# Reading a nanobody interface on a biotin carrier protein

An aspartate sits in a loop beside largely hydrophobic strands at this site on the biotin carboxyl carrier protein subunit of acetyl-CoA carboxylase, from Pseudomonadota. Our binder is a 122-residue nanobody. Nothing here is tested at the bench: structures and effects on binding alike are a model's predictions.

Target: MASHIAGNVWQVLVHAGDSVKQGDALVVVESMKMEFPVTAPADGTVWKVFCNEGAQISAGQDLLVLQAGEDA

Starting binder: QVQLQESGGGLVQPGGSLTLSCAASGYTIISIQMGWFRQAPGKENEGVAAIDFFGEGITYADSVKGRFTISRDNAKDTVYLRMNSLKPEDTAIYYCASIILDLRSRKLRLYWGQGTQVTVSS

Predicted complex (target, then binder):
């Protein structure tokens, strides 16, 4: 039976209020023995984190919110 | 809404080559990380390759190293998987996946496509 592809949150490396630089790892998603670091696309501030370590994630699921704090 | 569209699958002989592509579309989005997964009949999903936004963090499964190459074109929000020296065990549905930033909401989300079939058979 075909199943929904899902990943797991392996690590959450930030929390709300953290300042981040472009390239900083924010969350590491693990899918079938591959780790996918989710990195900051620009400098900013983590506004909210919706995911928890160990949780499965589904397509379209919110992971976190970044605010371009320094530039905005 | 965000959509990922895979293309390039098909039937190929052992030793042959295919290039898969996957375009992300949506209003005011950036694909942060893009990658490929595959599912063969009766097997669990296997990560194949991933590439980050800057092209610096490239990861391959051991089973495809040296044969597959991932690349991306950020202007088109498209990821490519060039598959060389294909073997019957590469037969699978290949799914594109992406971590996408919605620039208006600033939310990061994981998406994947509907898959494209690759069949390697003589």

Numbering runs sequentially along each chain, without an antibody scheme. At the outset, the binder's CDR3 makes backbone hydrogen bonds with target G60, L63, L64 and L66, while the other CDRs and the framework touch the stretch around target F36 and P41. Every change is to the binder, and each candidate is built on and compared with the baseline, the best design so far.

## 1. Q33->W, G57->I and R106->K

Problem: Q33 in CDR1 only grazes target F36, P37 and V38, and G57 in CDR2 has no steady partner. R106 in CDR3 touches target L66 and Q67, bonding to L66 through the backbone. Are Q33->W, G57->I and R106->K together expected to increase affinity?

Solution: Yes, a large increase is expected, and all three enter the baseline. Binder W33 meets target F36, binder I57 meets target P37, and K106 reaches target W47 while keeping the backbone bond. Covering more hydrophobic surface plausibly helps, but this candidate cannot apportion the credit.

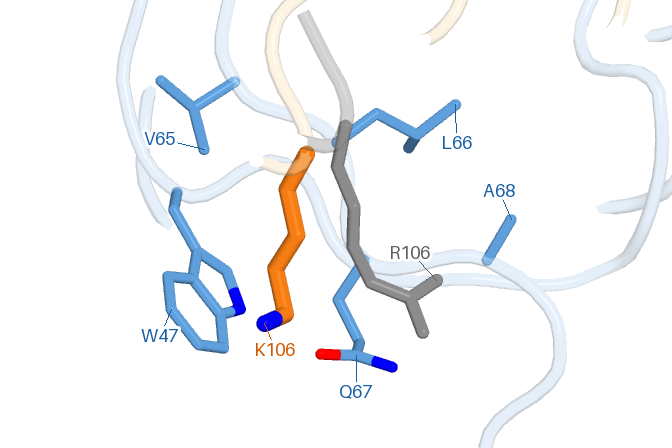
R106->K near target W47, L66 and Q67, with the old side chain gray, the new one orange and target residues blue. In every panel, a dashed line is a polar contact in that particular model; a bond that most other predictions lack is treated as absent in the text.

## 2. I30->L, W33->I and R109->H

Problem: I30 rests on target P41 and W33 on target F36. R109 lies along target G60 and Q61 and forms a salt bridge with D62. Is predicted binding lost with I30->L, W33->I and R109->H?

Solution: Yes, it declines sharply, so the baseline stays. L30 still touches target P41, and I33 touches F36 and V38, but H109 offers D62 only a hydrogen bond. The missing salt bridge is one suspect, though any of the three changes could contribute.

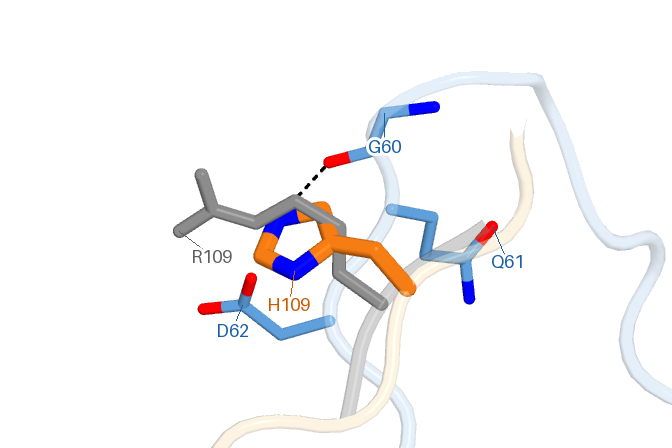
R109->H beside target G60, Q61 and D62.

## 3. D52->P

Problem: D52 in CDR2 just brushes target T39. Is the D52->P variant a stronger or weaker binder than the baseline?

Solution: Weaker, by prediction, and it is set aside. P52 finds no steady partner, and binder I57 loses target P37. Proline restricts the backbone and may reshape CDR2, so even a residue with little contact can matter.

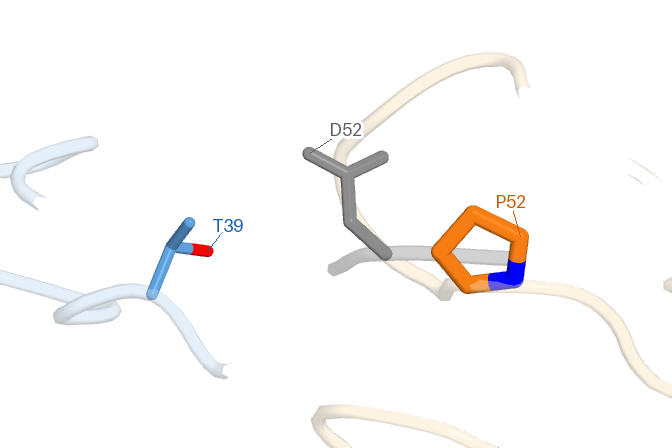
D52->P near target T39.

## 4. R109->E

Problem: R109 pairs its positive charge with target D62. Could R109->E boost binding?

Solution: No, the model expects a steep reduction. E109 still touches target D62, but now two negative groups sit close together. Repulsion in place of attraction is the likely cause, and the arginine stays.

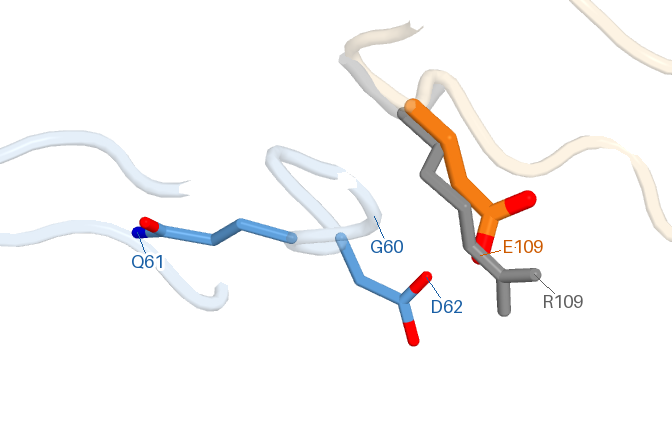
R109->E beside target G60, Q61 and D62.

## 5. I32->L

Problem: I32 in CDR1 leans on target P41. Is I32->L expected to increase affinity?

Solution: Yes, an increase is expected, and L32 joins the baseline. It keeps target P41 and adds V38, while binder I57 picks up target M34. Leucine is the same size as isoleucine but branches farther from the backbone, which may fit this nonpolar patch better.

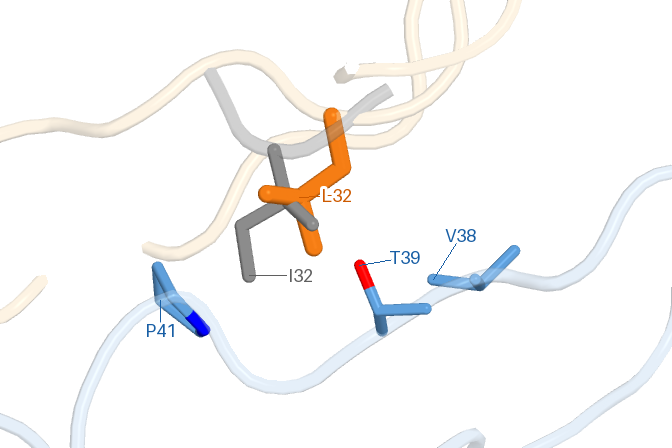
I32->L near target V38, T39 and P41.

## 6. K106->R

Problem: K106 lies against target W47 and Q67 and shares a backbone hydrogen bond with L66. Is predicted binding lost with K106->R?

Solution: Yes, it declines, and lysine is retained. R106 keeps those contacts and even adds a hydrogen bond to target Q67, so the local contacts do not explain the result. Elsewhere, binder I57, L101 and W112 lose target M34, P41 and A59, respectively.

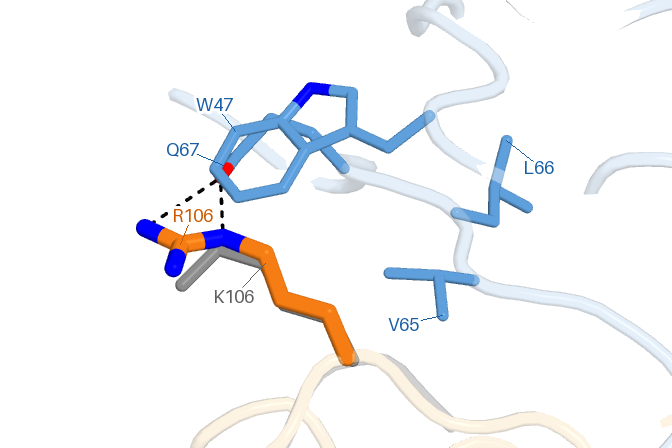
K106->R near target W47, L66 and Q67.

## 7. L32->W

Problem: L32 sits against target V38 and P41. Is the L32->W variant a stronger or weaker binder than the baseline?

Solution: Much weaker, as modelled, so L32 remains. W32 hydrogen-bonds to target T39 and touches A40 and P41, but leaves V38. The pose shifts, and binder I30 comes off target P41. The large ring probably fits only by displacing the nanobody, at a cost its new bonds cannot repay.

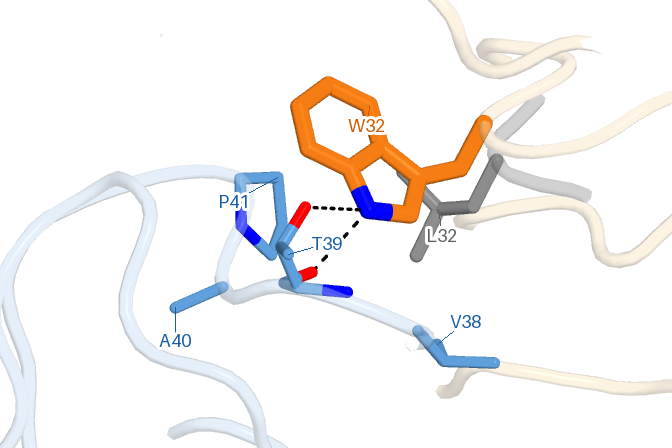
L32->W near target V38, T39, A40 and P41.

## 8. L110->E

Problem: L110 in CDR3 nestles against target A6, I57, S58 and A59, with backbone hydrogen bonds to G60 and Q61. Could L110->E boost binding?

Solution: No, predicted binding drops heavily, and the change is discarded. Of those partners, E110 keeps only target I57 and the bond to G60. A carboxylate is costly to take out of water and probably cannot fill this mostly nonpolar spot as leucine does.

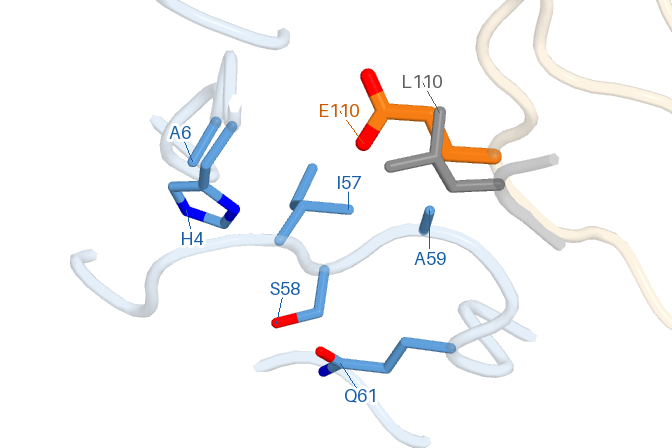
L110->E near target A6, I57, S58, A59 and Q61.

## 9. R109->L

Problem: R109 touches target G60 and Q61 as well as bridging to D62. Is R109->L expected to increase affinity?

Solution: No; a large decrease is expected, and the baseline stands. The model cannot place this candidate with confidence, so we have no new contacts to read. Leucine presumably cannot substitute for a charged partner to target D62.

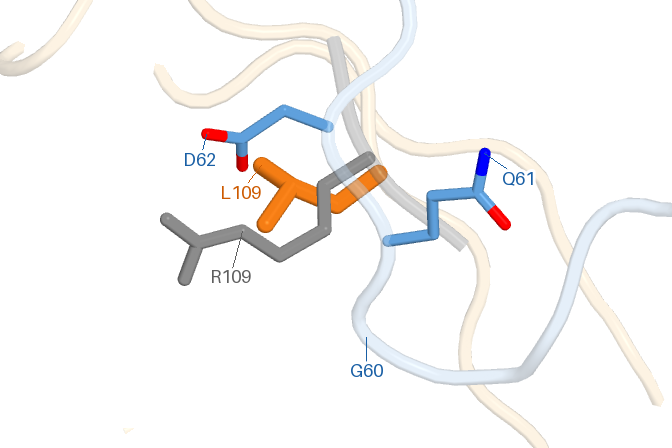
R109->L with target G60, Q61 and D62.

## 10. R109->D

Problem: The long side chain of R109 spans target G60, Q61 and D62. Is predicted binding lost with R109->D?

Solution: Yes, it falls a long way, and R109 is kept. D109 hydrogen-bonds to the backbone of target Q61 but brings a like charge near D62. Neighbouring binder L110 also loses both its backbone bonds, suggesting that the mismatch unsettles this part of CDR3.

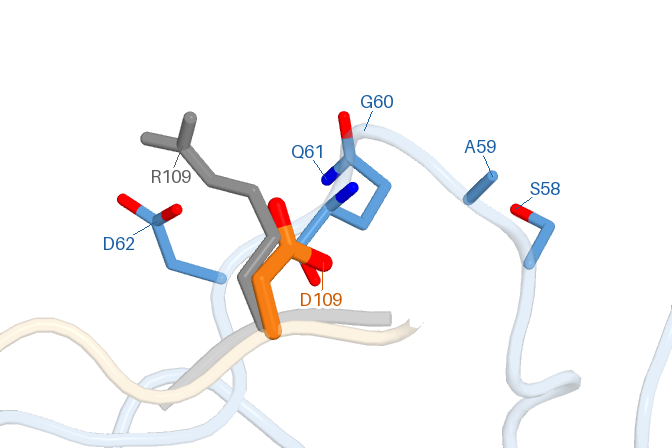
R109->D near target G60, Q61 and D62.

## 11. R109->H

Problem: We return to R109 and its salt bridge with target D62. With R109->H alone, is the variant a stronger or weaker binder than the baseline?

Solution: Far weaker, the model predicts, so it goes no further. H109 touches the same three target residues and hydrogen-bonds to D62. Histidine is shorter and mostly uncharged at neutral pH, so the site seems to need arginine's charge, perhaps with its reach. This change alone could account for the drop in candidate 2.

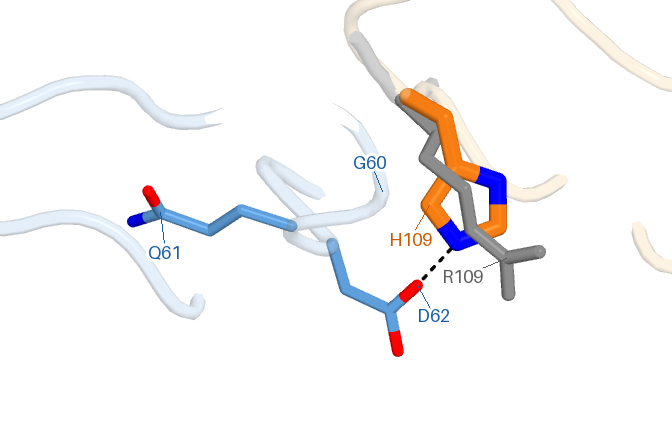
R109->H against target G60, Q61 and D62.

## 12. L110->I

Problem: L110 contacts target A6 and the run from I57 to Q61. Could L110->I boost binding?

Solution: No, a large reduction is predicted, and leucine stays. Like the glutamate, I110 holds on to just target I57 and the backbone bond to G60. Hydrophobicity alone appears insufficient: branching next to the backbone probably gives the wrong shape.

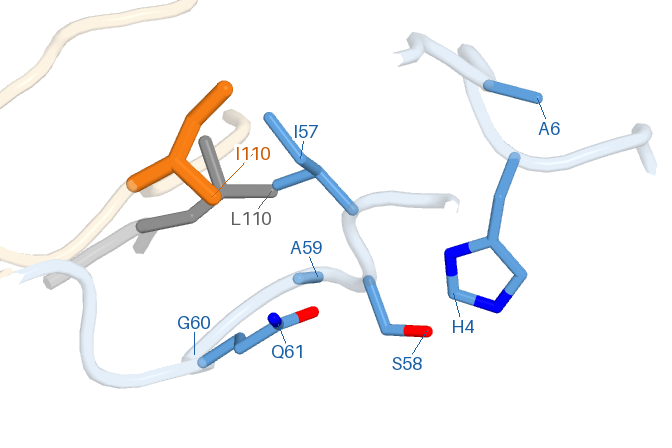
L110->I near target A6, I57, A59, G60 and Q61.

## 13. K106->M

Problem: K106 extends along target W47 and Q67, its backbone bonded to L66. Is K106->M expected to increase affinity?

Solution: No; a large decrease is expected, leaving the baseline unchanged. M106 keeps the backbone bond but touches target L66 and A68 instead of W47 and Q67. Lysine and arginine both reach W47, perhaps because a positive group is attracted to an aromatic ring, and methionine lacks that charge.

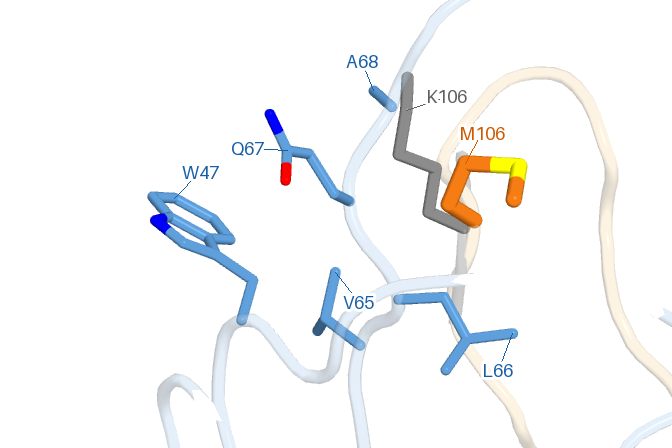
K106->M near target W47, L66, Q67 and A68.

## 14. L108->D

Problem: L108 in CDR3 lies on target L63 and L64 and makes backbone hydrogen bonds with both. Is predicted binding lost with L108->D?

Solution: Yes, it declines severely, and L108 remains. No reliable pose emerges, so the reason is conjecture. A short, charged side chain suits two leucines poorly and may also disturb the backbone pairing.

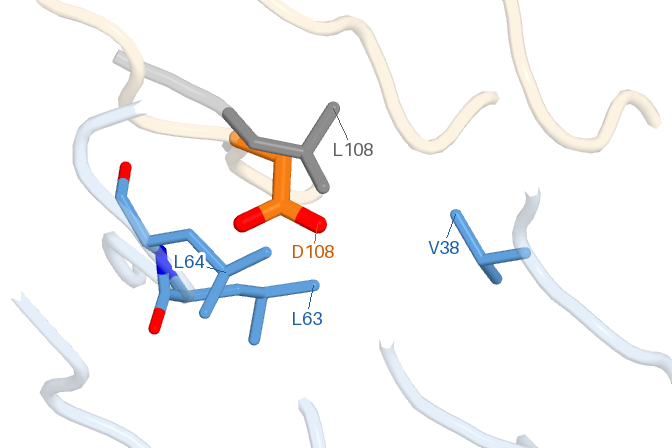
L108->D, laid onto the baseline's pose, near target V38, L63 and L64.

## 15. K107->Y

Problem: In the baseline, K107 touches only target D62, forming a salt bridge. Is the K107->Y variant a stronger or weaker binder?

Solution: Stronger, by prediction, and Y107 enters the baseline. It gives up the salt bridge but lies against target F50, D62 and V65. Aromatic packing probably outweighs the lost charge pair, especially as binder R109 still bridges to D62.

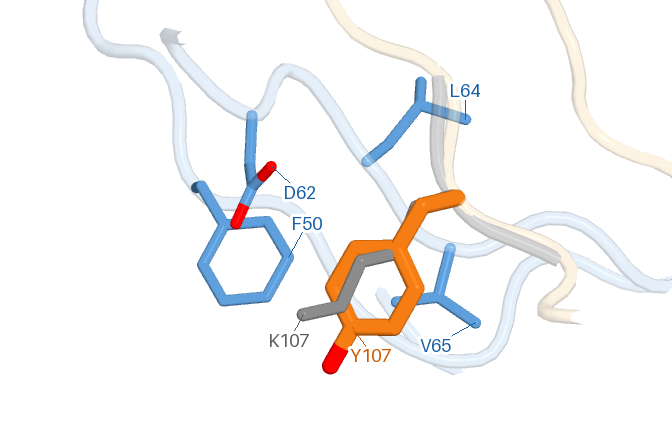
K107->Y near target F50, D62 and V65.

## 16. K106->R

Problem: With Y107 next door, K106 touches target W47, L66 and Q67. Could K106->R boost binding in this setting?

Solution: No, predicted binding stays about level, and the baseline keeps lysine. R106 has the same partners and the same backbone bond to target L66. Set beside candidate 6, this suggests that any preference for lysine over arginine depends on context.

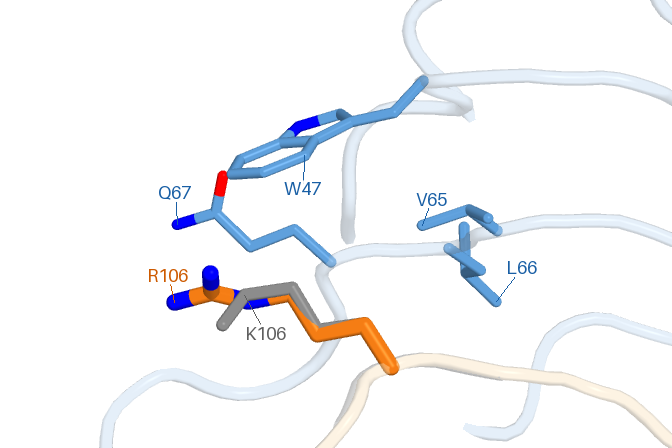
K106->R beside target W47, L66 and Q67.

## 17. I30->W

Problem: I30 in CDR1 rests on target P41. Is I30->W expected to increase affinity?

Solution: No; a large decrease is expected, so I30 stays. W30 keeps target P41 and adds A42. However, binder F37 loses target M32, binder T59 loses its hydrogen bond to that residue's backbone, and binder I57 loses target M34. Extra bulk in CDR1 may loosen the fit farther away.

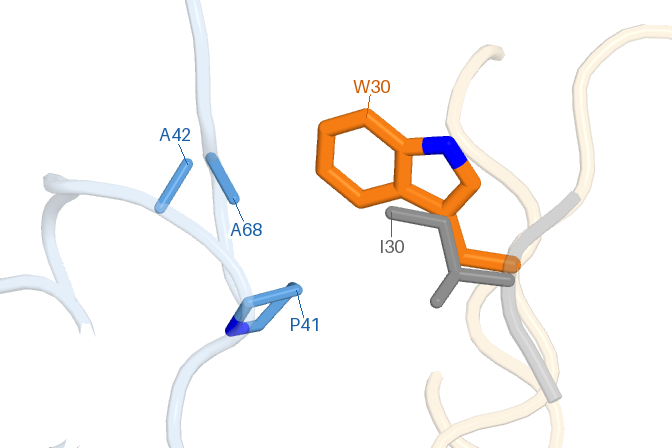
I30->W near target P41 and A42.

## What this target wants

The best design is candidate 15, which carries I32->L, Q33->W, G57->I, R106->K and K107->Y. Its modelled interface is confident, and its predicted binding is far better than the starting binder's.

Final binder: QVQLQESGGGLVQPGGSLTLSCAASGYTIISLWMGWFRQAPGKENEGVAAIDFFGEIITYADSVKGRFTISRDNAKDTVYLRMNSLKPEDTAIYYCASIILDLRSKYLRLYWGQGTQVTVSS

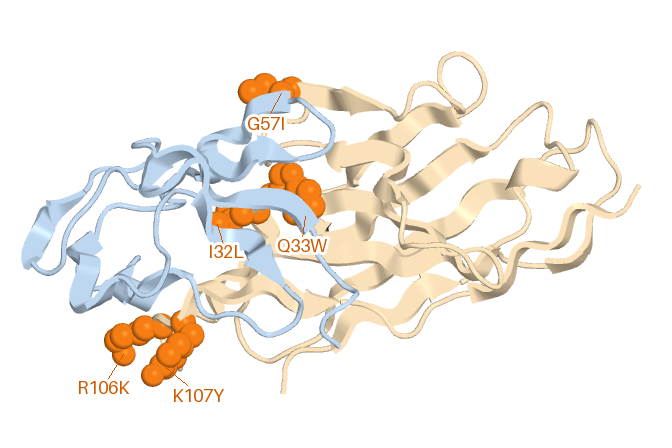
The whole final complex, with the target pale blue, the binder pale orange and side chains that differ from the start as orange spheres.

The predictions favor a CDR3 held by backbone hydrogen bonds at positions 106, 108 and 110. They favor a long, positive side chain at 106 beside target W47, tyrosine at 107 against target F50 and V65, and leucine at 108 on target L63 and L64. Position 109 calls for arginine facing target D62, and 110 for leucine against target A6 and I57.

Outside CDR3, they favor moderate hydrophobic residues: isoleucine at 30 on target P41 and leucine at 32 on target V38. Binder W33 and I57 cover target F36 in the final model, although their individual contributions remain unknown.

The predictions argue against acidic or neutral replacements at 109, acids at 108 or 110, isoleucine at 110, methionine at 106, proline at 52 and tryptophan at 30 or 32. Throughout, they favor matching shape and charge to each patch while keeping the neighbouring contacts intact.